Scientist: Let's begin with the target surface the binder covers. What does it look like?

Colleague: It is a broad, mixed face of the nucleotidyltransferase domain-containing protein from Bacillota. One long helix offers polar and charged side chains around an exposed tryptophan. Beside it lie a cluster of aspartates, a short strand edge and a patch of tyrosines and leucine. The binder is a small protein that lays two helices across all this.

Scientist: Here are the sequences we start from.
Target: MYVWNREGGTAVCTKNDLKTILKKITAVYRSVYGEDIVKIVLYGSYARGDYQNDPDIDVVAIVRGERQDLQERLKKVWDVSSDLELEYETIVSPTVIPFGEYEKYKDDLPYYRNIQNEGVDIVA
Starting binder: NIIEEIIKEIIQAFDDYMIDKIFEKIRRYREAGGDPDELAEAIAAMVARHLRRLLRMLRRILKP

Co-folded model of the target and the binder:
Amino acid sequence: MYVWNREGGTAVCTKNDLKTILKKITAVYRSVYGEDIVKIVLYGSYARGDYQNDPDIDVVAIVRGERQDLQERLKKVWDVSSDLELEYETIVSPTVIPFGEYEKYKDDLPYYRNIQNEGVDIVA
Amino acid sequence: NIIEEIIKEIIQAFDDYMIDKIFEKIRRYREAGGDPDELAEAIAAMVARHLRRLLRMLRRILKP
Repeated sequence: MYVWNREGGTAVCTKNDLKTILKKITAVYRSVYGEDIVKIVLYGSYARGDYQNDPDIDVVAIVRGERQDLQERLKKVWDVSSDLELEYETIVSPTVIPFGEYEKYKDDLPYYRNIQNEGVDIVA
Repeated sequence: NIIEEIIKEIIQAFDDYMIDKIFEKIRRYREAGGDPDELAEAIAAMVARHLRRLLRMLRRILKP
């Protein structure tokens, strides 16, 4: 029924599958954004440990650059995550935050604050 | 308003991506000579999956 559930929901994703998915997502983030990456962070229910019946794997790259350009290039990451979703029958939600936005709002915007406070750095 | 600007750019990127993926599925259907009802269901499932992720993202951005 479940592999990651601590609260009664279910997930199809094992710990080994999670590691493999994160390794592949990290690889495509690096391919797309290169040296502009400041960090890559796992957040959301997998970082908190409170799973749902069909939990998302929430990952964000904090990247130097402007949001419009970074969002456009994120399409290539979404291609890989979409393939992983089909392969592992799970939901993978990669996103991107410009470093300047993150630094400016990380204590103010709840979304950025949650990434800062509950996020797990995958790669530095 | 910075939140509205962030949301607008995220939605624009999502829209562009979904348009690309929908046309990709239509092209594959035409090349394979597939069943249009199966194509419609596949598009609906893909859109619903990606839209759910977008809505979860927006909810995270909008929550205090």

Colleague: One caution covers everything that follows: the structures and the binding effects alike are computed, and none has been measured.

Scientist: Which residues meet at the start?

Colleague: On the binder's first helix, I2, I3 and I6 lie against the target's Y105, L109 and E101. E9 and A13 sit over the target's R67, Q68 and Q71, and Y17 reaches K75, W78 and D79. On the second helix, R49 and R53 pair with the target's E85, R56 and R60 pair with its D56 and D58, and M57 rests on T95.

Scientist: The first trial is A13→T. The alanine, midway along helix 1, only touches the target's Q71. What does threonine do?

Colleague: Computed binding goes up, so A13→T joins the reference. T13 hydrogen-bonds to Q71 and also reaches the target's K75 and W78. Threonine probably helps because it adds a hydroxyl for the glutamine while keeping a small nonpolar methyl.

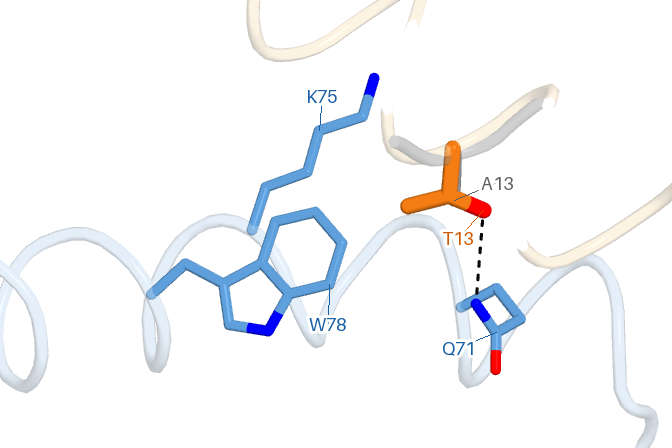
A13→T in close-up, with the old side chain in gray, the new one in orange and the target's Q71, K75 and W78 in blue. In every panel, a dashed line is a polar contact in that particular model; the text counts only contacts that most of the models share.

Scientist: Next is I3→K, near the start of helix 1, where the isoleucine rests on the target's L109. Does a charge there matter?

Colleague: Hardly. The modelled interaction is about as strong as before, and the reference stays put. K3 still covers L109, perhaps because lysine's long carbon chain can stand in for isoleucine. The binder's arginines also reshuffle their pairings among the target's aspartates.

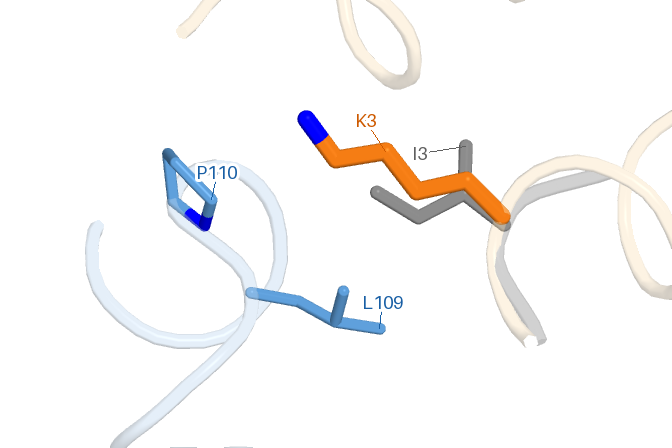
I3→K in close-up, with the target's L109 and P110.

Scientist: Now a double mutation on helix 1, F14→Y with D20→H. F14 just grazes the target's W78, and D20 lies loosely near its K75.

Colleague: The pair is expected to hurt, so neither is kept. Y14 does settle against W78, but H20 finds no steady partner. Losing an acid close to a lysine may be part of the cost, though the two mutations can't be separated.

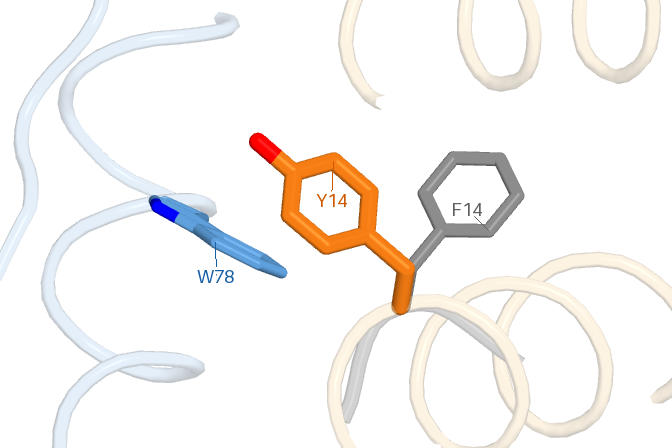
F14→Y in close-up, with the target's W78.

Scientist: Back to position 13, with T13→N alone. The threonine holds Q71 by a hydrogen bond and touches K75 and W78. Can asparagine replace it?

Colleague: It is predicted to be strongly harmful, and the reference keeps T13. N13 still hydrogen-bonds to Q71, both side chain and backbone, but no longer touches K75 or W78. Asparagine lacks threonine's methyl group, which may be what is missed beside the tryptophan.

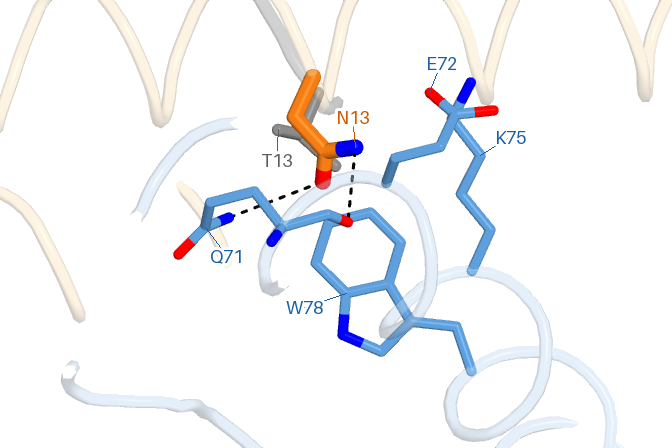
T13→N in close-up, with the target's Q71, E72, K75 and W78.

Scientist: Then I3→Q together with R53→I. I3 sits on L109, while R53, on helix 2, lies against the target's S93.

Colleague: This version is inferior by the score, and the reference is unchanged. Q3 makes only slight contact with L109 and P110, and I53 turns to E85. An uncharged, greasy side chain is a poor match for a glutamate, which may contribute, but either mutation could be to blame.

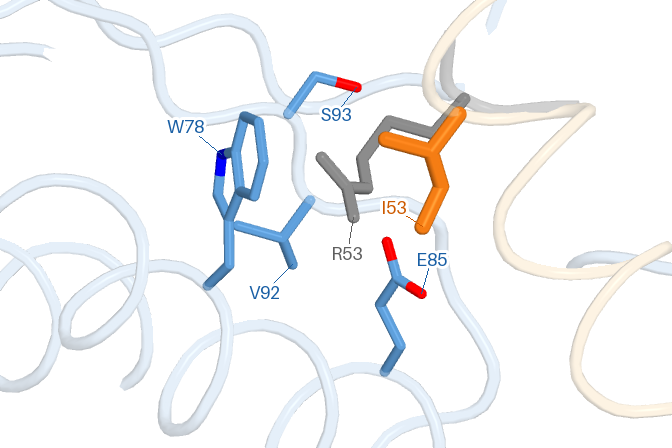
R53→I in close-up, with the target's W78, E85, V92 and S93.

Scientist: What about E9→R with R52→N? E9 lies against the target's R67, and R52 only brushes its I91.

Colleague: Computed binding stays level, so both are left out. R9 still lies against R67 and N52 still brushes I91. Putting arginine beside arginine looks unfavorable on charge, yet no penalty shows, which suggests that E9's charge counts for little here.

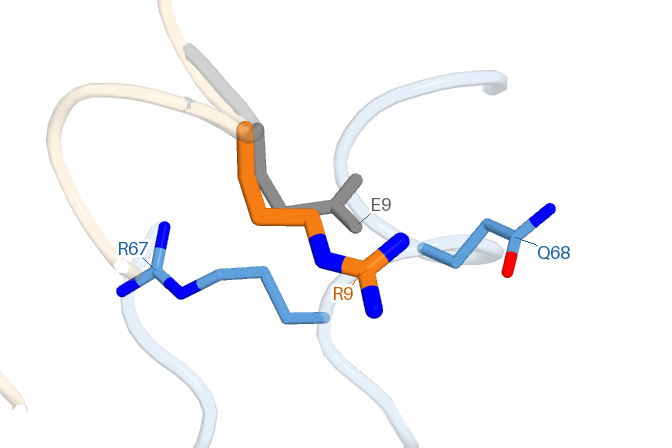
E9→R in close-up, with the target's R67 and Q68.

Scientist: The next trial pairs N1→S, at the loose front end, with R53→M. N1 has no steady contact, and R53 is still on S93.

Colleague: Together they are predicted to be harmless, no better and no worse, and the reference stands. S1 touches nothing steadily. M53 leaves S93 for the target's W78, and the binder's M57 moves onto W78 as well. Methionine is flexible and nonpolar, so a tryptophan is a plausible partner, but the exchange seems to come out even.

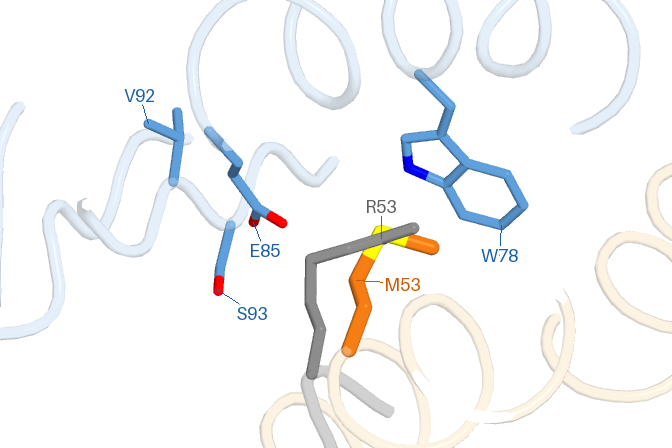
R53→M in close-up, with the target's W78, E85, V92 and S93.

Scientist: Now R49→I and M57→L, both on helix 2. R49 forms a salt bridge with E85 and leans on L86, and M57 rests on T95.

Colleague: The score barely moves, and neither mutation is carried forward. I49 keeps only slight contact with E85, while L57 covers T95 and adds Y111. One nonpolar side chain replacing another at 57 would fit a neutral result, and any loss at 49 may be offset elsewhere.

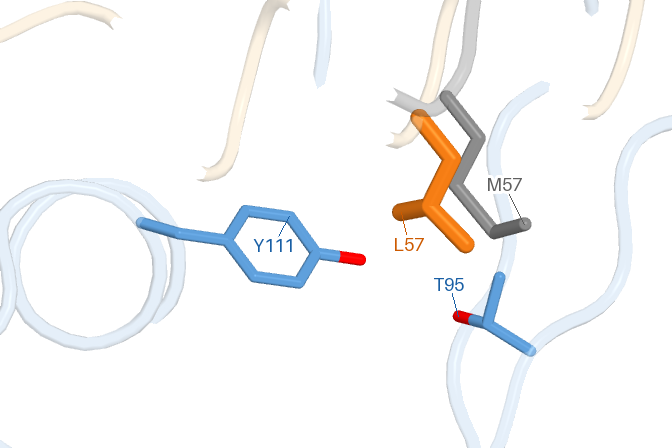
M57→L in close-up, with the target's T95 and Y111.

Scientist: Position 49 comes up again, as R49→Y with I10→F. R49 has its E85 salt bridge and L86, and I10 grazes R67 and Q71.

Colleague: The modelled interaction gets weaker, and the reference holds. Y49 hydrogen-bonds to E85 and reaches the target's Y2 and W4, while F10 lies on W78. Meanwhile I6 comes away from E101 and R53 from S93. Losing the charge at 49 can't be the whole story, since isoleucine lost it too without a penalty; the bulk of the two new rings may be what disturbs the fit.

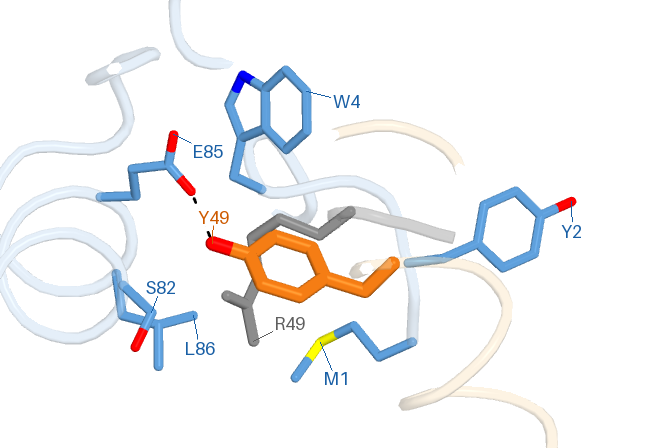
R49→Y in close-up, with the target's M1, Y2, W4, S82, E85 and L86.

Scientist: T13→N returns, this time with E38→A. T13 has the same contacts as before, and E38 touches nothing on the target.

Colleague: Once more it is expected to hurt, though less severely than T13→N did alone. N13 stays near Q71, K75 and W78 and hydrogen-bonds to Q71's backbone, no longer to its side chain. A38 is still away from the target. With so much contact kept, the contacts don't fully explain the drop, but asparagine has now fared badly here both times. T13 remains in the reference.

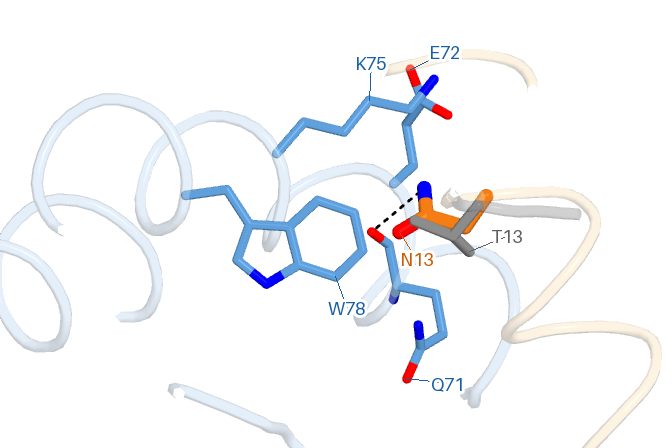
T13→N in close-up, with the target's Q71, E72, K75 and W78.

Scientist: Next, R53→Y by itself. The arginine lies on S93. Would an aromatic ring do better near W78?

Colleague: No, computed binding goes down, and R53 stays. Y53 does touch W78 and S93 and hydrogen-bonds to the backbone of P94, so the local contacts look richer. They don't explain the result. R60 loses its salt bridge with D56, but that also happens in trials that come out level.

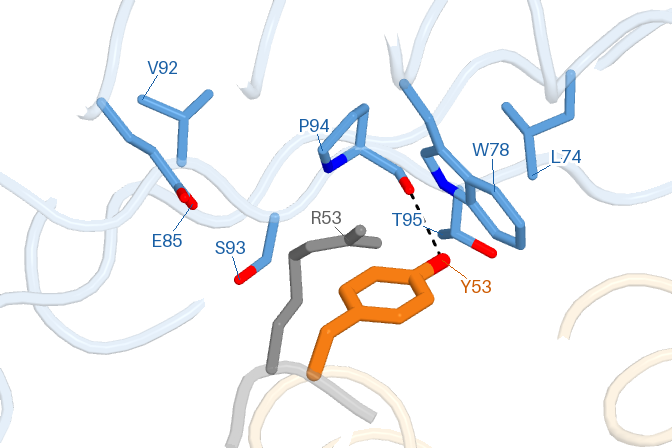
R53→Y in close-up, with the target's L74, W78, E85, V92, S93, P94 and T95.

Scientist: Then I2→L with R60→N. I2 rests on Y105. R60, late in helix 2, forms salt bridges with D54, D56 and D58 and lies against Y111. Giving those up sounds risky.

Colleague: Even so, the pair is predicted to be helpful, and both mutations enter the reference. L2 touches Y105 and now L109. N60 hydrogen-bonds to D58 and rests on Y43, while F14 settles on W78. Asparagine is shorter and uncharged but can still bond to an aspartate, which may soften the loss. How much each mutation contributes is unknown.

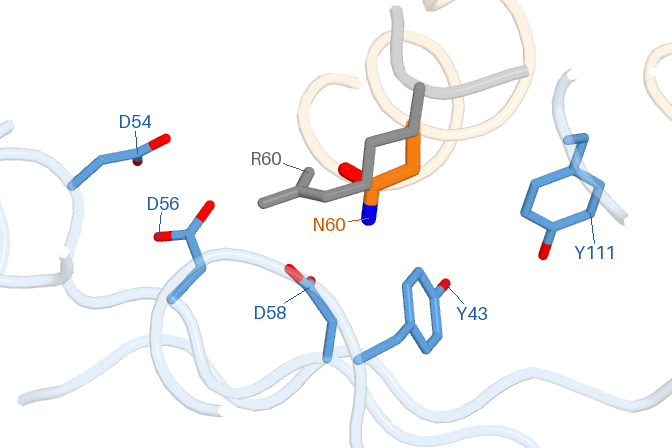
R60→N in close-up, with the target's Y43, D54, D56, D58 and Y111.

Scientist: With that new reference, I3→T is tried with R53→M. I3 sits on L109. R53 now touches W78 and S93 and has a salt bridge with E85.

Colleague: The new version is superior by the score, so both mutations are kept. T3 only skims L109, and M53 rests on W78. The binder's R52 takes over the salt bridge with E85, so that glutamate keeps a positive partner while the tryptophan gets a nonpolar one. That may be why the swap pays here, though R53→M came out level earlier, in another background and with another partner.

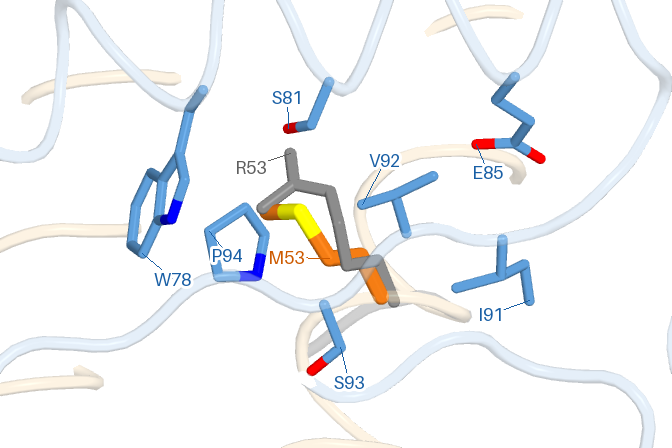
R53→M in close-up, with the target's W78, S81, E85, I91, V92, S93 and P94.

Scientist: Now R52→K and M57→F. R52 hydrogen-bonds to the backbone of G8, touches G8 and I91, and pairs with E85. M57 spreads over W78, S93, P94 and T95.

Colleague: This pair is expected to hurt badly, and the reference is untouched. K52 keeps only a light touch on I91, and F57 covers just T95 and Y111. H50 also loses its hydrogen bond to S82. Lysine has the charge but not arginine's broad hydrogen-bonding group, which may matter, yet the damage can't be divided between the two.

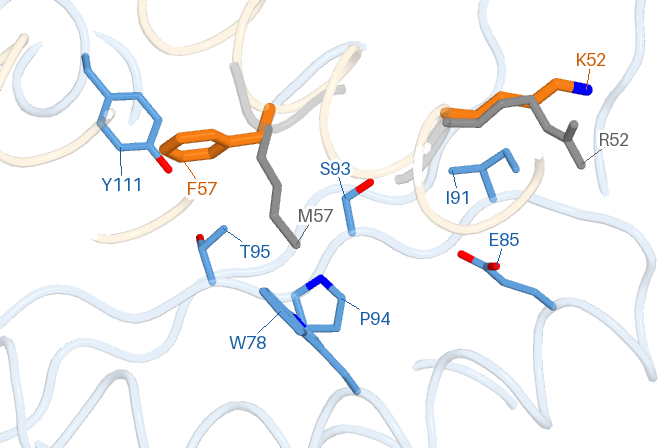
R52→K and M57→F in close-up, with the target's W78, E85, I91, S93, P94, T95 and Y111.

Scientist: What of R56→H with M57→I? R56 bridges D54, D56 and D58 and touches S93, and M57 has the same spread as before.

Colleague: There is no real change in the prediction, and neither is adopted. H56 hydrogen-bonds to D56 and D58, and I57 keeps only T95. Histidine can still bond to aspartates, which may be enough to hold the score level.

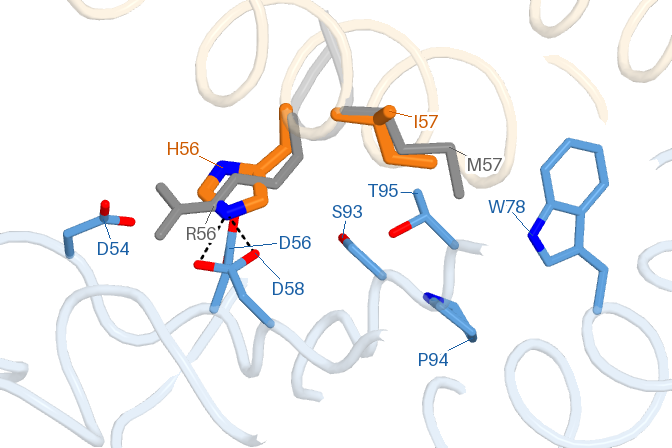
R56→H and M57→I in close-up, with the target's D54, D56, D58, W78, S93, P94 and T95.

Scientist: Then E9→D with R59→G. E9 lies against R67, and R59 has a salt bridge with D54.

Colleague: Again the score is about even, and the reference stays. D9 forms a salt bridge with R67, while G59 touches nothing steadily. Aspartate keeps the negative charge, so little change at 9 is plausible; R59's salt bridge also seems dispensable, unless one effect hides the other.

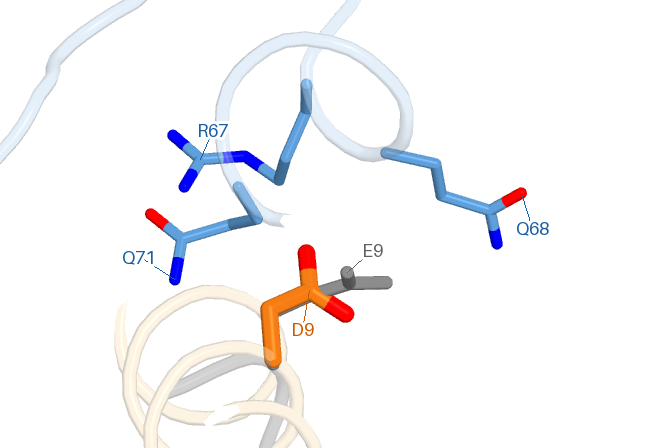
E9→D in close-up, with the target's R67, Q68 and Q71.

Scientist: And E9→D with R56→H? E9 is on R67, and R56 spans the three aspartates.

Colleague: The modelled interaction is neither stronger nor weaker, so nothing is carried forward. D9 pairs with R67 and touches Q71, and H56 hydrogen-bonds to D56 and D58. N60 loses its bond to Y43. As before, histidine's ability to bond to the acids may make up for arginine's lost charge pairs.

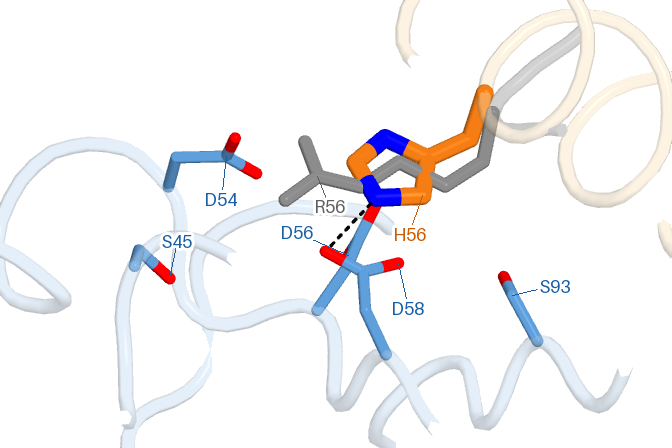
R56→H in close-up, with the target's S45, D54, D56, D58 and S93.

Scientist: So which design finishes on top?

Colleague: The reference set by I3→T with R53→M. It carries A13→T, I2→L, R60→N, I3→T and R53→M, and is predicted to bind far better than the start.
Final binder: NLTEEIIKEIIQTFDDYMIDKIFEKIRRYREAGGDPDELAEAIAAMVARHLRMLLRMLRNILKP

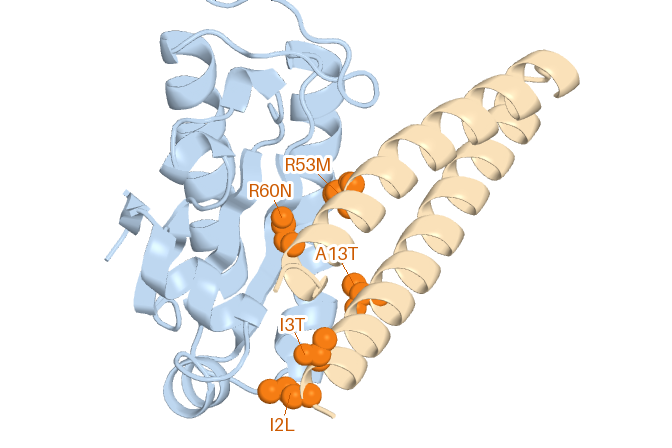
The whole final complex, with the target in pale blue, the binder in pale orange and the side chains that differ from the start as orange spheres.

Scientist: What does this target want from a binder, then?

Colleague: The predictions favor a small side chain with both a hydroxyl and a methyl at 13, facing Q71, K75 and W78. Threonine beats alanine there, and asparagine is to be avoided. At 53, near W78, they favor flexible methionine, in the right background; tyrosine alone scores worse, and isoleucine did so in a pair. At 57, methionine, leucine and isoleucine all seem tolerated, while phenylalanine is suspect.

Scientist: And the charged positions?

Colleague: Arginine at 52 looks worth keeping once it holds G8 and E85, though its replacement by lysine was only tested beside M57→F. Facing the aspartates, 56 accepts arginine or histidine, and 60 seems content with asparagine. Position 49 tolerated isoleucine, but tyrosine came with a loss. Position 9 is forgiving. At the front end, leucine at 2 suits Y105 and L109, and 3 takes lysine or threonine, with glutamine in doubt. Overall, the predictions favor a nonpolar, flexible fit around W78 and polar or positive groups by the acids, and they warn against adding bulky rings on helix 2.